# Designing a minibinder against ADP-ribose pyrophosphatase

This site on ADP-ribose pyrophosphatase poses a mixed chemical problem. Aromatic and aliphatic side chains lie among arginines and beside a charged loop, so a binder has to cover greasy surface without leaving polar groups buried and unpaired. All structures and outcomes here are computed, and no measurement of binding backs them.

Target sequence: MTDMPAPTINASDVRTTAFGDWISVDSRTVQLAGSQSMETHVVRFPAIALIVALDGDDLVLIRQFRFPPQSWVIEAPAGRVEPREDPARTAVRELREETGFQADKVELVGTLRISPHLSDETTYVYAATGLVPGPAHPDKGEFIQRFMVPRGNVRAMVREGRIVDAKTIAALAVCDVI

Starting binder, 69 residues: KKLSRDELKALLKEIVKDNEFGLEFIDQMFDNDDFLEKIGIEDMSLEQQIQFGEGLNEYERKFQEEFGQ

Here is the predicted structure of the unmutated complex.
Amino acid sequence: MTDMPAPTINASDVRTTAFGDWISVDSRTVQLAGSQSMETHVVRFPAIALIVALDGDDLVLIRQFRFPPQSWVIEAPAGRVEPREDPARTAVRELREETGFQADKVELVGTLRISPHLSDETTYVYAATGLVPGPAHPDKGEFIQRFMVPRGNVRAMVREGRIVDAKTIAALAVCDVI
Amino acid sequence: KKLSRDELKALLKEIVKDNEFGLEFIDQMFDNDDFLEKIGIEDMSLEQQIQFGEGLNEYERKFQEEFGQ
């Protein structure tokens, strides 16, 4: 099976603008037909590991204050893949930090492209089972609270707009929760 | 009139006094200067500060309706 070839793009070298420690924008000039050109921009930030964790029939969710929408968002536990960190280790770590759960089994189930028109962000979706409770350790400057919902209620919660985080909804679908 | 940080914390905790989630959030917000600054509550008017506290109560009421037992 040969890899699908990518098109060759006639573009300038990348110019990178950093915004704080973890967001940057890569810009390029791309040559178009007829001596036209355009600026292109890609938002860069770390890959995400997201965990769909089930304790029996109960789905583990968090509520977290998110500054961009300035609101509380219902999400599956998730976090940034750190430099040189295996995404599976990220999943285990973030589940423990945000919810206090350790898991006997953590499996990669799929990957998501969240906003490919804007960013190269990848989310790795993990399924976690065999949960064992322990202390939670959220990062400073974060307020995260774990709660549980019966799995059988989740599809209605999504359809009724009670869960609106796209990464969470897509991950629930990938894991056959909805 | 602008409240001091301690007065503002006390006001918000009084507004959310029957809301365990709200009380915990207020404590965490005021225990971390970076988090407090990002929320921007000290820069709000008194009316906005009161509305912020009342909003925490309304949020928790709705959360318990939608996800509570």
């Amino acid at each position: 099976m040969t890899d699908m070839p990518a098109p060759t793009i006639n573009a300038s070298d990348v110019r990178t603008t950093a915004f704080g420690d973890w967001i940057s924008v890569d810009s390029r000039t791309v040559q178009l037909a007829g001596s036209q050109s355009m600026e292109t921009h890609v938002v860069r930030f770390p890959a995400i590991a997201l965990i769909v964790a089930l304790d029996g029939d109960d789905l583990v969710l968090i509520r977290q204050f998110r500054f961009p929408p300035q609101s509380w968002v219902i999400e599956a536990p998730a976090g940034r893949v750190e430099p040189r960190e295996d995404p599976a280790r990220t999943a285990v770590r973030e589940l423990r930090e945000e919810t206090g759960f350790q898991a006997d089994k953590v499996e990669l189930v799929g990957t998501l492209r969240i906003s490919p028109h804007l960013s190269d962000e990848t989310t790795y979706v993990y399924a976690a089972t065999g949960l064992v409770p322990g202390p939670a350790h959220p990062d400073k400057g974060e307020f995260i609270q774990r709660f549980m919902v019966p799995r059988g209620n989740v599809r209605a919660m999504v359809r009724e707009g009670r869960i609106v985080d796209a990464k969470t909804i897509a991950a629930l679908a990938v894991c056959d929760v909805i | 009139k602008k409240l001091s940080r301690d007065e503002l914390k006390a006001l918000l905790k009084e507004i959310v006094k029957d809301n365990e989630f709200g009380l915990e959030f207020i404590d965490q917000m005021f225990d971390n200067d970076d988090f407090l600054e990002k929320i921007g509550i000290e820069d709000m008017s008194l009316e906005q500060q009161i509305q912020f506290g009342e909003g925490l109560n309304e949020y928790e009421r709705k959360f318990q309706e939608e996800f509570g037992q």

The binder's helix 2 lies against target Trp72 and Phe143, and helix 3 against target Phe65, Phe67 and Phe143. Helix 4 runs from target Arg63 across Ile74 and Phe147 to Arg162. Each variant is built on the best design so far and compared with it.

## Q28H

Binder Gln28, in helix 2, packs against target Phe143 alone. With histidine there, the modelled interface improves greatly, and the substitution is carried forward.

His28 hydrogen-bonds to the backbone of target Lys140 and Glu142 and packs against both, as well as Phe143. Binder Glu24 gains a hydrogen bond to target Gln145, and binder Phe35 reaches Glu142. The rigid imidazole probably suits this loop because it offers polar nitrogens and a flat packing face together.

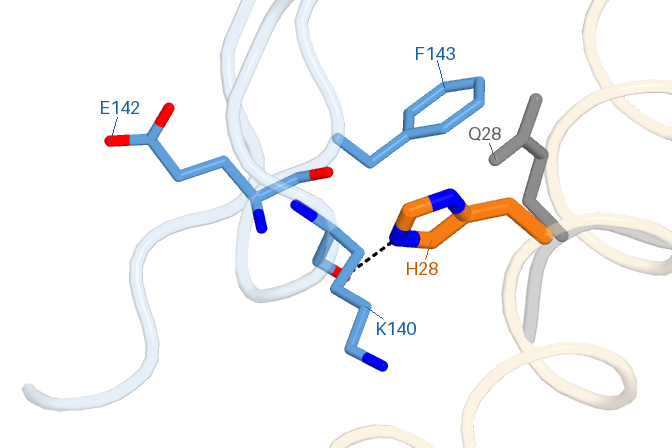
Q28H beside target Lys140, Glu142 and Phe143, with the old side chain gray, the new one orange and target residues blue. These views use one predicted model apiece and draw its polar contacts as dashes; the discussion ignores those that don't recur across predictions.

## F21Y + F67Q

Binder Phe21 contacts target Arg63, Trp72, Phe143 and Gln145, while binder Phe67 lies against Ile74, Phe147, Met157, Arg162 and Ile163. The variant is a poorer predicted binder and is dropped.

Tyr21 keeps its partners and adds a hydrogen bond to target Trp72, but Gln67 retains only Phe147. Binder Phe63 also loses target Ile74, and binder Glu24 its hydrogen bond. Uncovering the hydrophobic patch is the likelier cost, though the two substitutions are not separated.

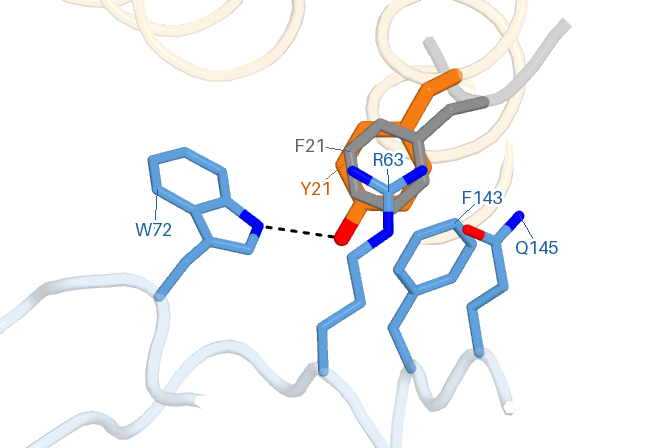
F21Y with target Arg63, Trp72, Phe143 and Gln145.

## E60I

Binder Glu60, in helix 4, forms a salt bridge with target Arg63. Predicted affinity falls sharply with isoleucine, and the glutamate stays.

The binder can no longer be placed reliably on the target. Binder Phe21, Tyr59 and Phe63 all crowd that arginine, so it plausibly needs a counter-charge, which isoleucine cannot supply.

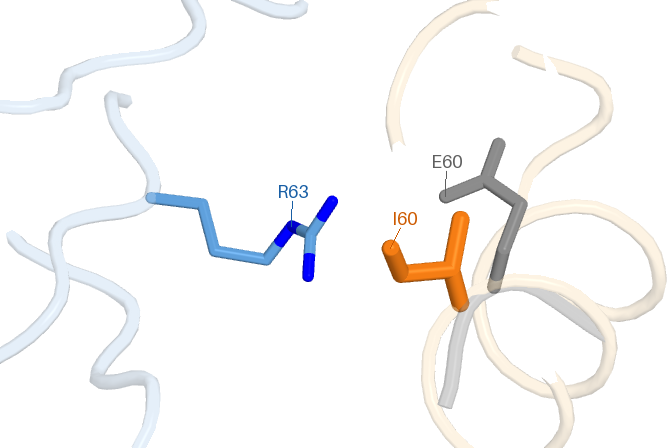
E60I and target Arg63.

## F35T + Y59F + F63T + E66D

Binder Phe35 touches target Phe67 and the Gly141–Phe143 stretch. Binder Tyr59 and Phe63 share target Arg63, the former also touching Trp72 and the latter Ile74 and Phe147. Binder Glu66 packs on target Arg162 and makes a backbone hydrogen bond with it. The modelled interface deteriorates severely, and the set is discarded.

No dependable pose remains. Trading two rings for small threonines probably removes too much packing, but the blame cannot be divided.

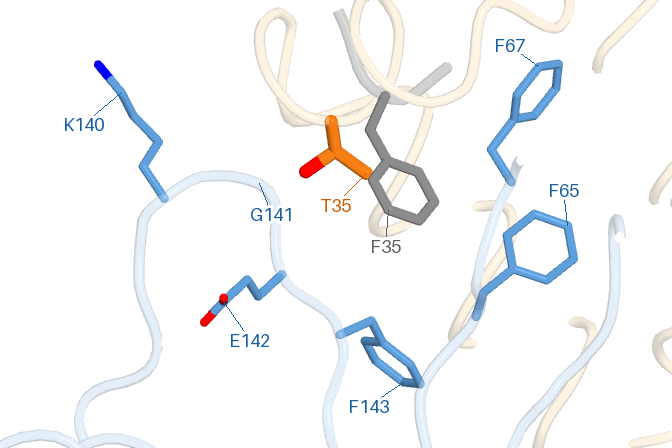
F35T near target Phe65, Phe67 and Lys140 through Phe143.

## E24A + F35N + Y59F + Q69R

Binder Glu24 touches target Phe143 and hydrogen-bonds to Gln145. Binder Phe35 and Tyr59 contact target Phe67 and Trp72 respectively, among others, and the terminal Gln69 has no steady partner. This variant is far inferior by the score and is not kept.

Its position on the target is uncertain. Alanine cannot make the side-chain hydrogen bond, and asparagine puts a small polar group between target aromatics; either could contribute.

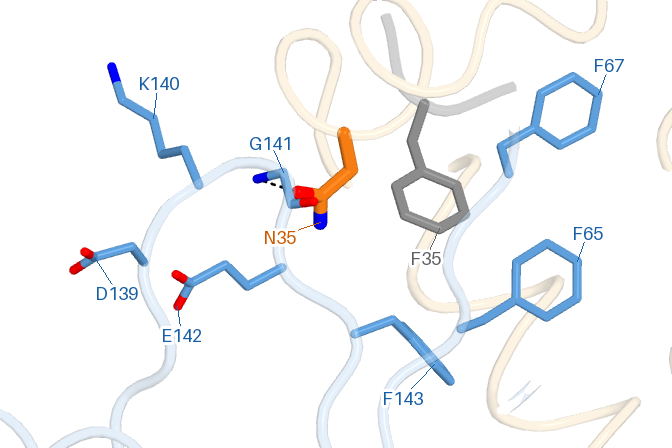
F35N with target Phe65, Phe67 and Asp139 through Phe143.

## E24K + F25L + F35M + E60K

Binder Glu24 and Glu60 pair with target Gln145 and Arg63, while binder Phe25 and Phe35 both touch target Phe143. Together these substitutions are expected to hurt badly, and none is retained.

No convincing complex emerges. Lys60 would put a positive charge beside target Arg63, a sufficient explanation given E60I, so little is learned about the other three.

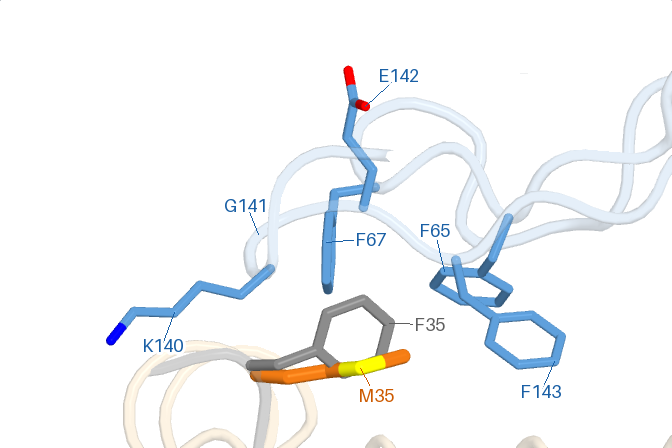
F35M near target Phe67 and Phe143, with the variant overlaid on the earlier design's pose.

## F35T + L56A

Binder Phe35 spans target Phe67 and the Gly141–Phe143 stretch, whereas binder Leu56 only grazes target Trp72. Predicted affinity falls steeply, and the pair is rejected.

Thr35 merely brushes target Phe67 and Gly141, and Ala56 has no steady contact. Binder His28 gains contact with Gly141 but loses both hydrogen bonds to the loop, and Glu24 loses its bond too. Since Leu56 touched so little, the missing ring is the likelier cause; it may hold the target loop where His28 can engage it.

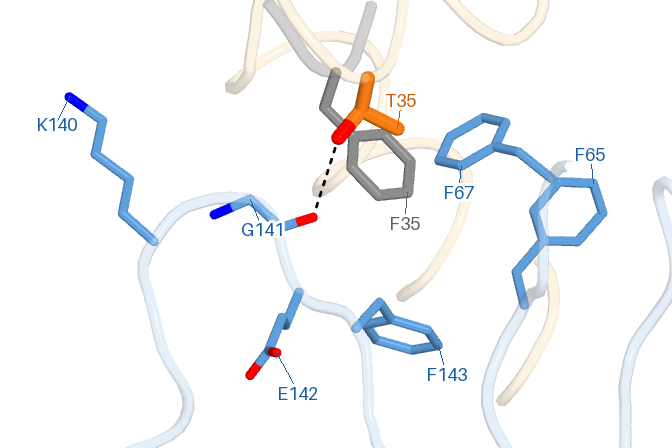
F35T facing target Phe67, Gly141, Glu142 and Phe143.

## D33P + I39F

Both positions are in the binder's helix 3, where Asp33 makes no steady target contact and Ile39 packs against target Phe65 and Phe67. The result is a better predicted binder, and both substitutions are carried forward.

Phe39 keeps the same partners, Pro33 stays off the target, and binder Leu56 settles against target Trp72. A ring may fit the two target phenylalanines better, and proline may stabilize the start of the helix. Neither is tested alone.

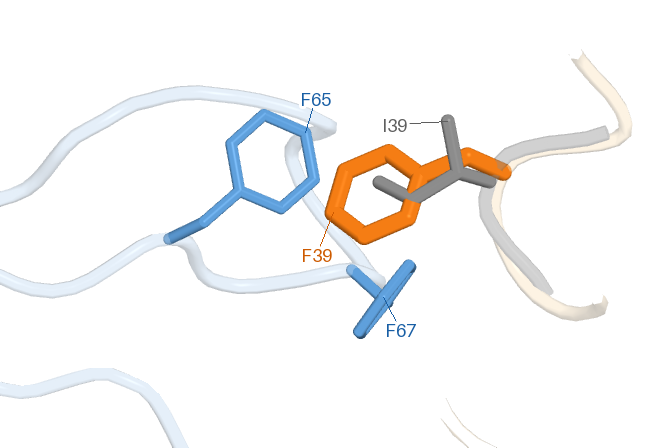
I39F against target Phe65 and Phe67.

## Y59F + F63L

Binder Tyr59 covers target Arg63 and Trp72, and binder Phe63 covers Arg63, Ile74 and Phe147. The variant is a much poorer predicted binder and is set aside.

Although both replacements are conservative, the pose becomes unreliable. Hydrophobicity alone seems insufficient beside this arginine: the lost hydroxyl, the lost ring, or both may matter.

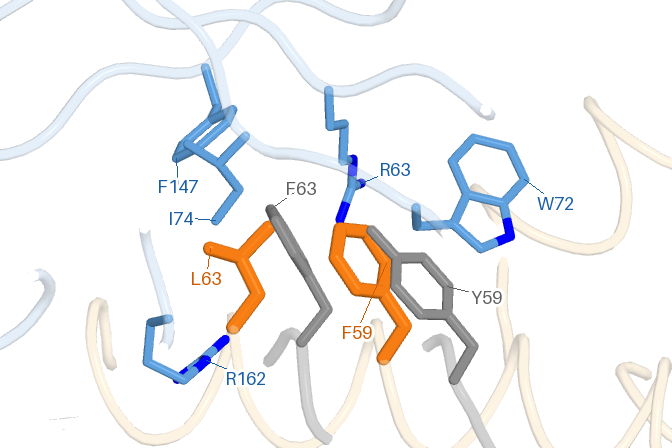
F63L and Y59F with target Arg63, Trp72, Ile74, Phe147 and Arg162.

## F25L + F35Y

Binder Phe25 sits against target Trp72 and Phe143, and binder Phe35 against target Phe67 and the Gly141–Phe143 stretch. Predicted affinity is essentially unchanged, so the best design so far stands.

Leu25 and Tyr35 keep all those partners. Binder Asn32 gains contact with target Lys140, while binder Leu56 leaves Trp72. Apparently leucine supplies enough bulk at 25, and tyrosine preserves the ring at 35.

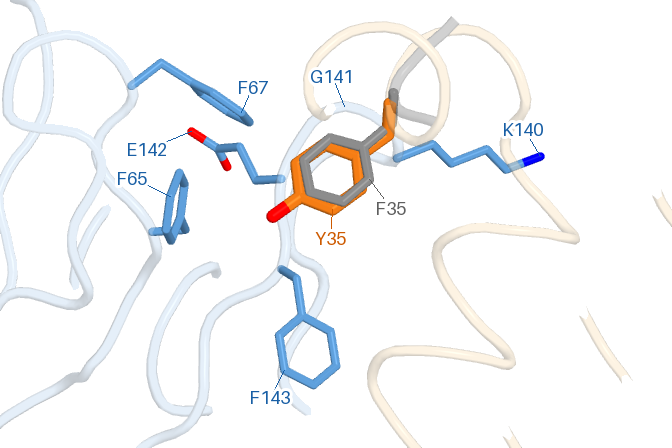
F35Y with target Phe65, Phe67 and Lys140 through Phe143.

## K13R

Binder Lys13, in helix 1, has no steady contact with the target. The modelled interface is about as good with arginine, which is not adopted.

Arg13 also stays clear of the target, and keeping the same charge away from the interface probably changes little.

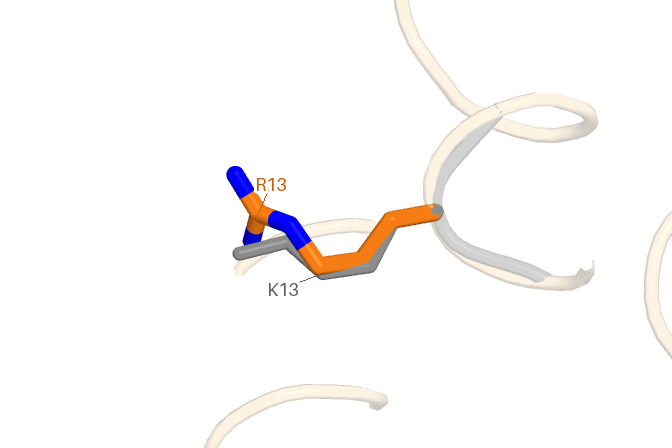
K13R, with no target residue near enough to be drawn.

## F25W + N32S + F39W + E60L

Binder Phe25 touches target Trp72 and Phe143, and binder Asn32 skims target Lys140. Binder Phe39 meets target Phe65 and Phe67, and binder Glu60 pairs with Arg63. The modelled interface deteriorates drastically, and the variant is abandoned.

No trustworthy binding mode is found. The tryptophans may be too bulky, but removing the salt bridge could account for the result by itself.

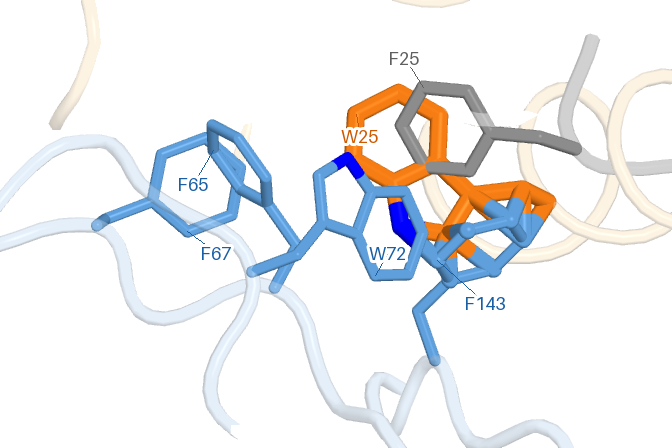
F25W among target Phe65, Phe67, Trp72 and Phe143.

## H28K + N32W + K38M + F63Q

Binder His28 hydrogen-bonds to the target loop, which Asn32 touches lightly. Binder Lys38 lies on target Phe67, and binder Phe63 on Arg63, Ile74 and Phe147. By the score this combination is greatly inferior, and it goes no further.

The binder finds no clear placement. Flexible lysine is unlikely to reproduce the histidine's geometry, and glutamine covers hydrophobic surface poorly, though neither effect is isolated.

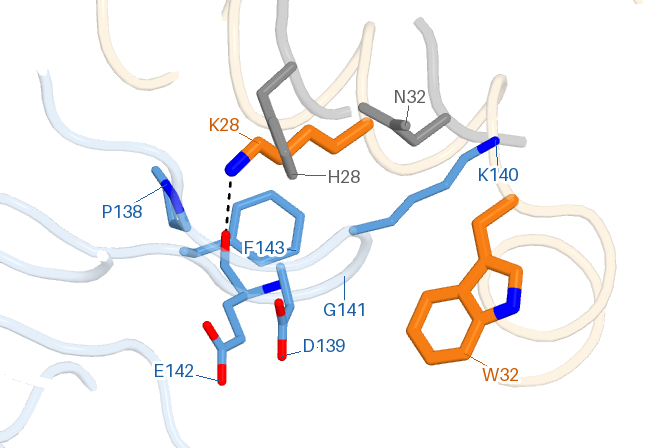
H28K and N32W beside target Pro138 through Phe143.

## F21S + F25H + F63S + F67G

Binder Phe21 and Phe25 share target Trp72 and Phe143, while binder Phe63 and Phe67 share Ile74 and Phe147. Replacing all four is expected to hurt severely, so they stay.

The complex is too uncertain for contacts to be read. Small or polar replacements presumably strip packing from both patches at once.

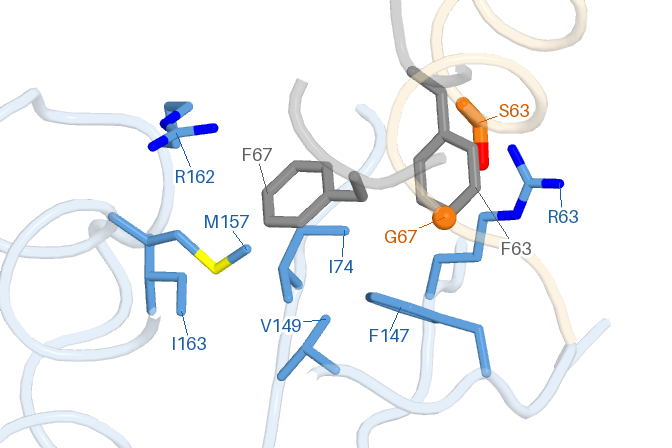
F67G and F63S near target Ile74, Phe147, Met157 and Ile163, with the variant overlaid on the earlier design's pose.

## N32M + K38R + F63H + E66D

Binder Asn32 brushes target Lys140, and binder Lys38 touches target Phe67. Binder Phe63 rests on target Arg63, Ile74 and Phe147, and binder Glu66 engages Arg162. Predicted affinity falls a long way, and the set is dropped.

Again there is no credible pose. Histidine keeps a ring at 63 but may be too small and polar, although the other substitutions could also contribute.

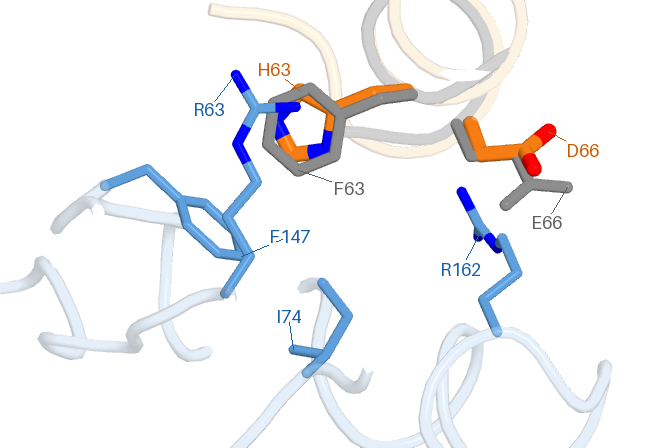
F63H and E66D with target Arg63, Ile74, Phe147 and Arg162, the variant overlaid on the earlier design's pose.

## L46K + K62Q + Q64K + E66D

All four lie in the binder's helix 4. Leu46, Lys62 and Gln64 have no steady target contacts, while Glu66 packs on target Arg162 and shares a backbone hydrogen bond with it. The modelled interface improves, and all four are kept.

Asp66 preserves both interactions, and the other three remain off the target. Binder Phe67 now reaches target Val149, and binder Gln69 packs on Phe147. The end of the helix may seat more closely, but the contacts do not reveal which substitution is responsible. Asp66 is evidently tolerable, which shifts suspicion to its companions in earlier variants.

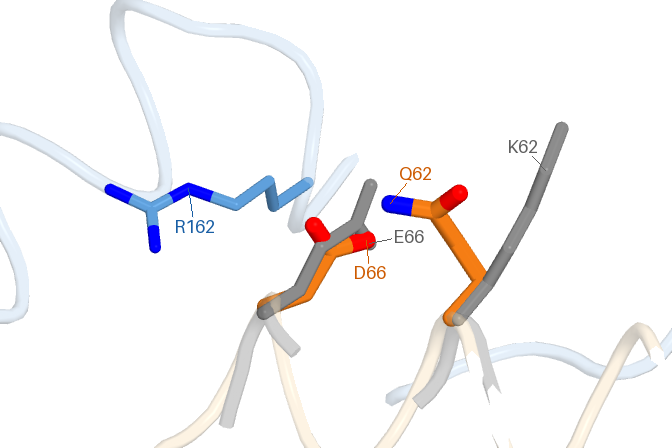
E66D and K62Q, with target Arg162.

## The resulting design

The best design overall carries Q28H + D33P + I39F + L46K + K62Q + Q64K + E66D. It is a far better predicted binder than the start, with a confidently modelled interface in which binder Gln69 also hydrogen-bonds to the backbone of target Met148.

Final sequence: KKLSRDELKALLKEIVKDNEFGLEFIDHMFDNPDFLEKFGIEDMSKEQQIQFGEGLNEYERQFKEDFGQ

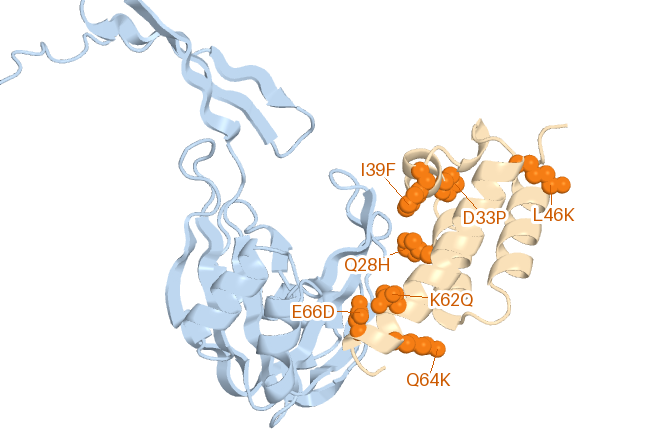
The whole final complex, with the target pale blue, the binder pale orange and side chains that differ from the start as orange spheres.

## What this target wants

The predictions favor a broad aromatic face with precisely placed polar partners. Single substitutions give the firmest evidence: histidine at binder position 28 for the backbone of target Lys140 and Glu142, and glutamate at 60 for target Arg63.

Grouped substitutions support keeping binder Phe21 against target Trp72 and Phe143, Tyr59 and Phe63 around target Arg63, and Phe67 on the patch containing target Ile74, Phe147 and Met157. Binder position 35 appears to need phenylalanine or tyrosine, while 25 accepts leucine, at least alongside Tyr35. Phenylalanine at 39 fits target Phe65 and Phe67, binder Glu24 pairs with target Gln145, and either acidic residue at 66 engages target Arg162.

The predictions argue against neutralizing or reversing the charge at binder position 60, and against small or polar replacements for the rings at 35, 63 and 67. Every variant that alters binder Tyr59 or Phe63 fares much worse, though always with other substitutions present, so even conservative changes there are best tested singly.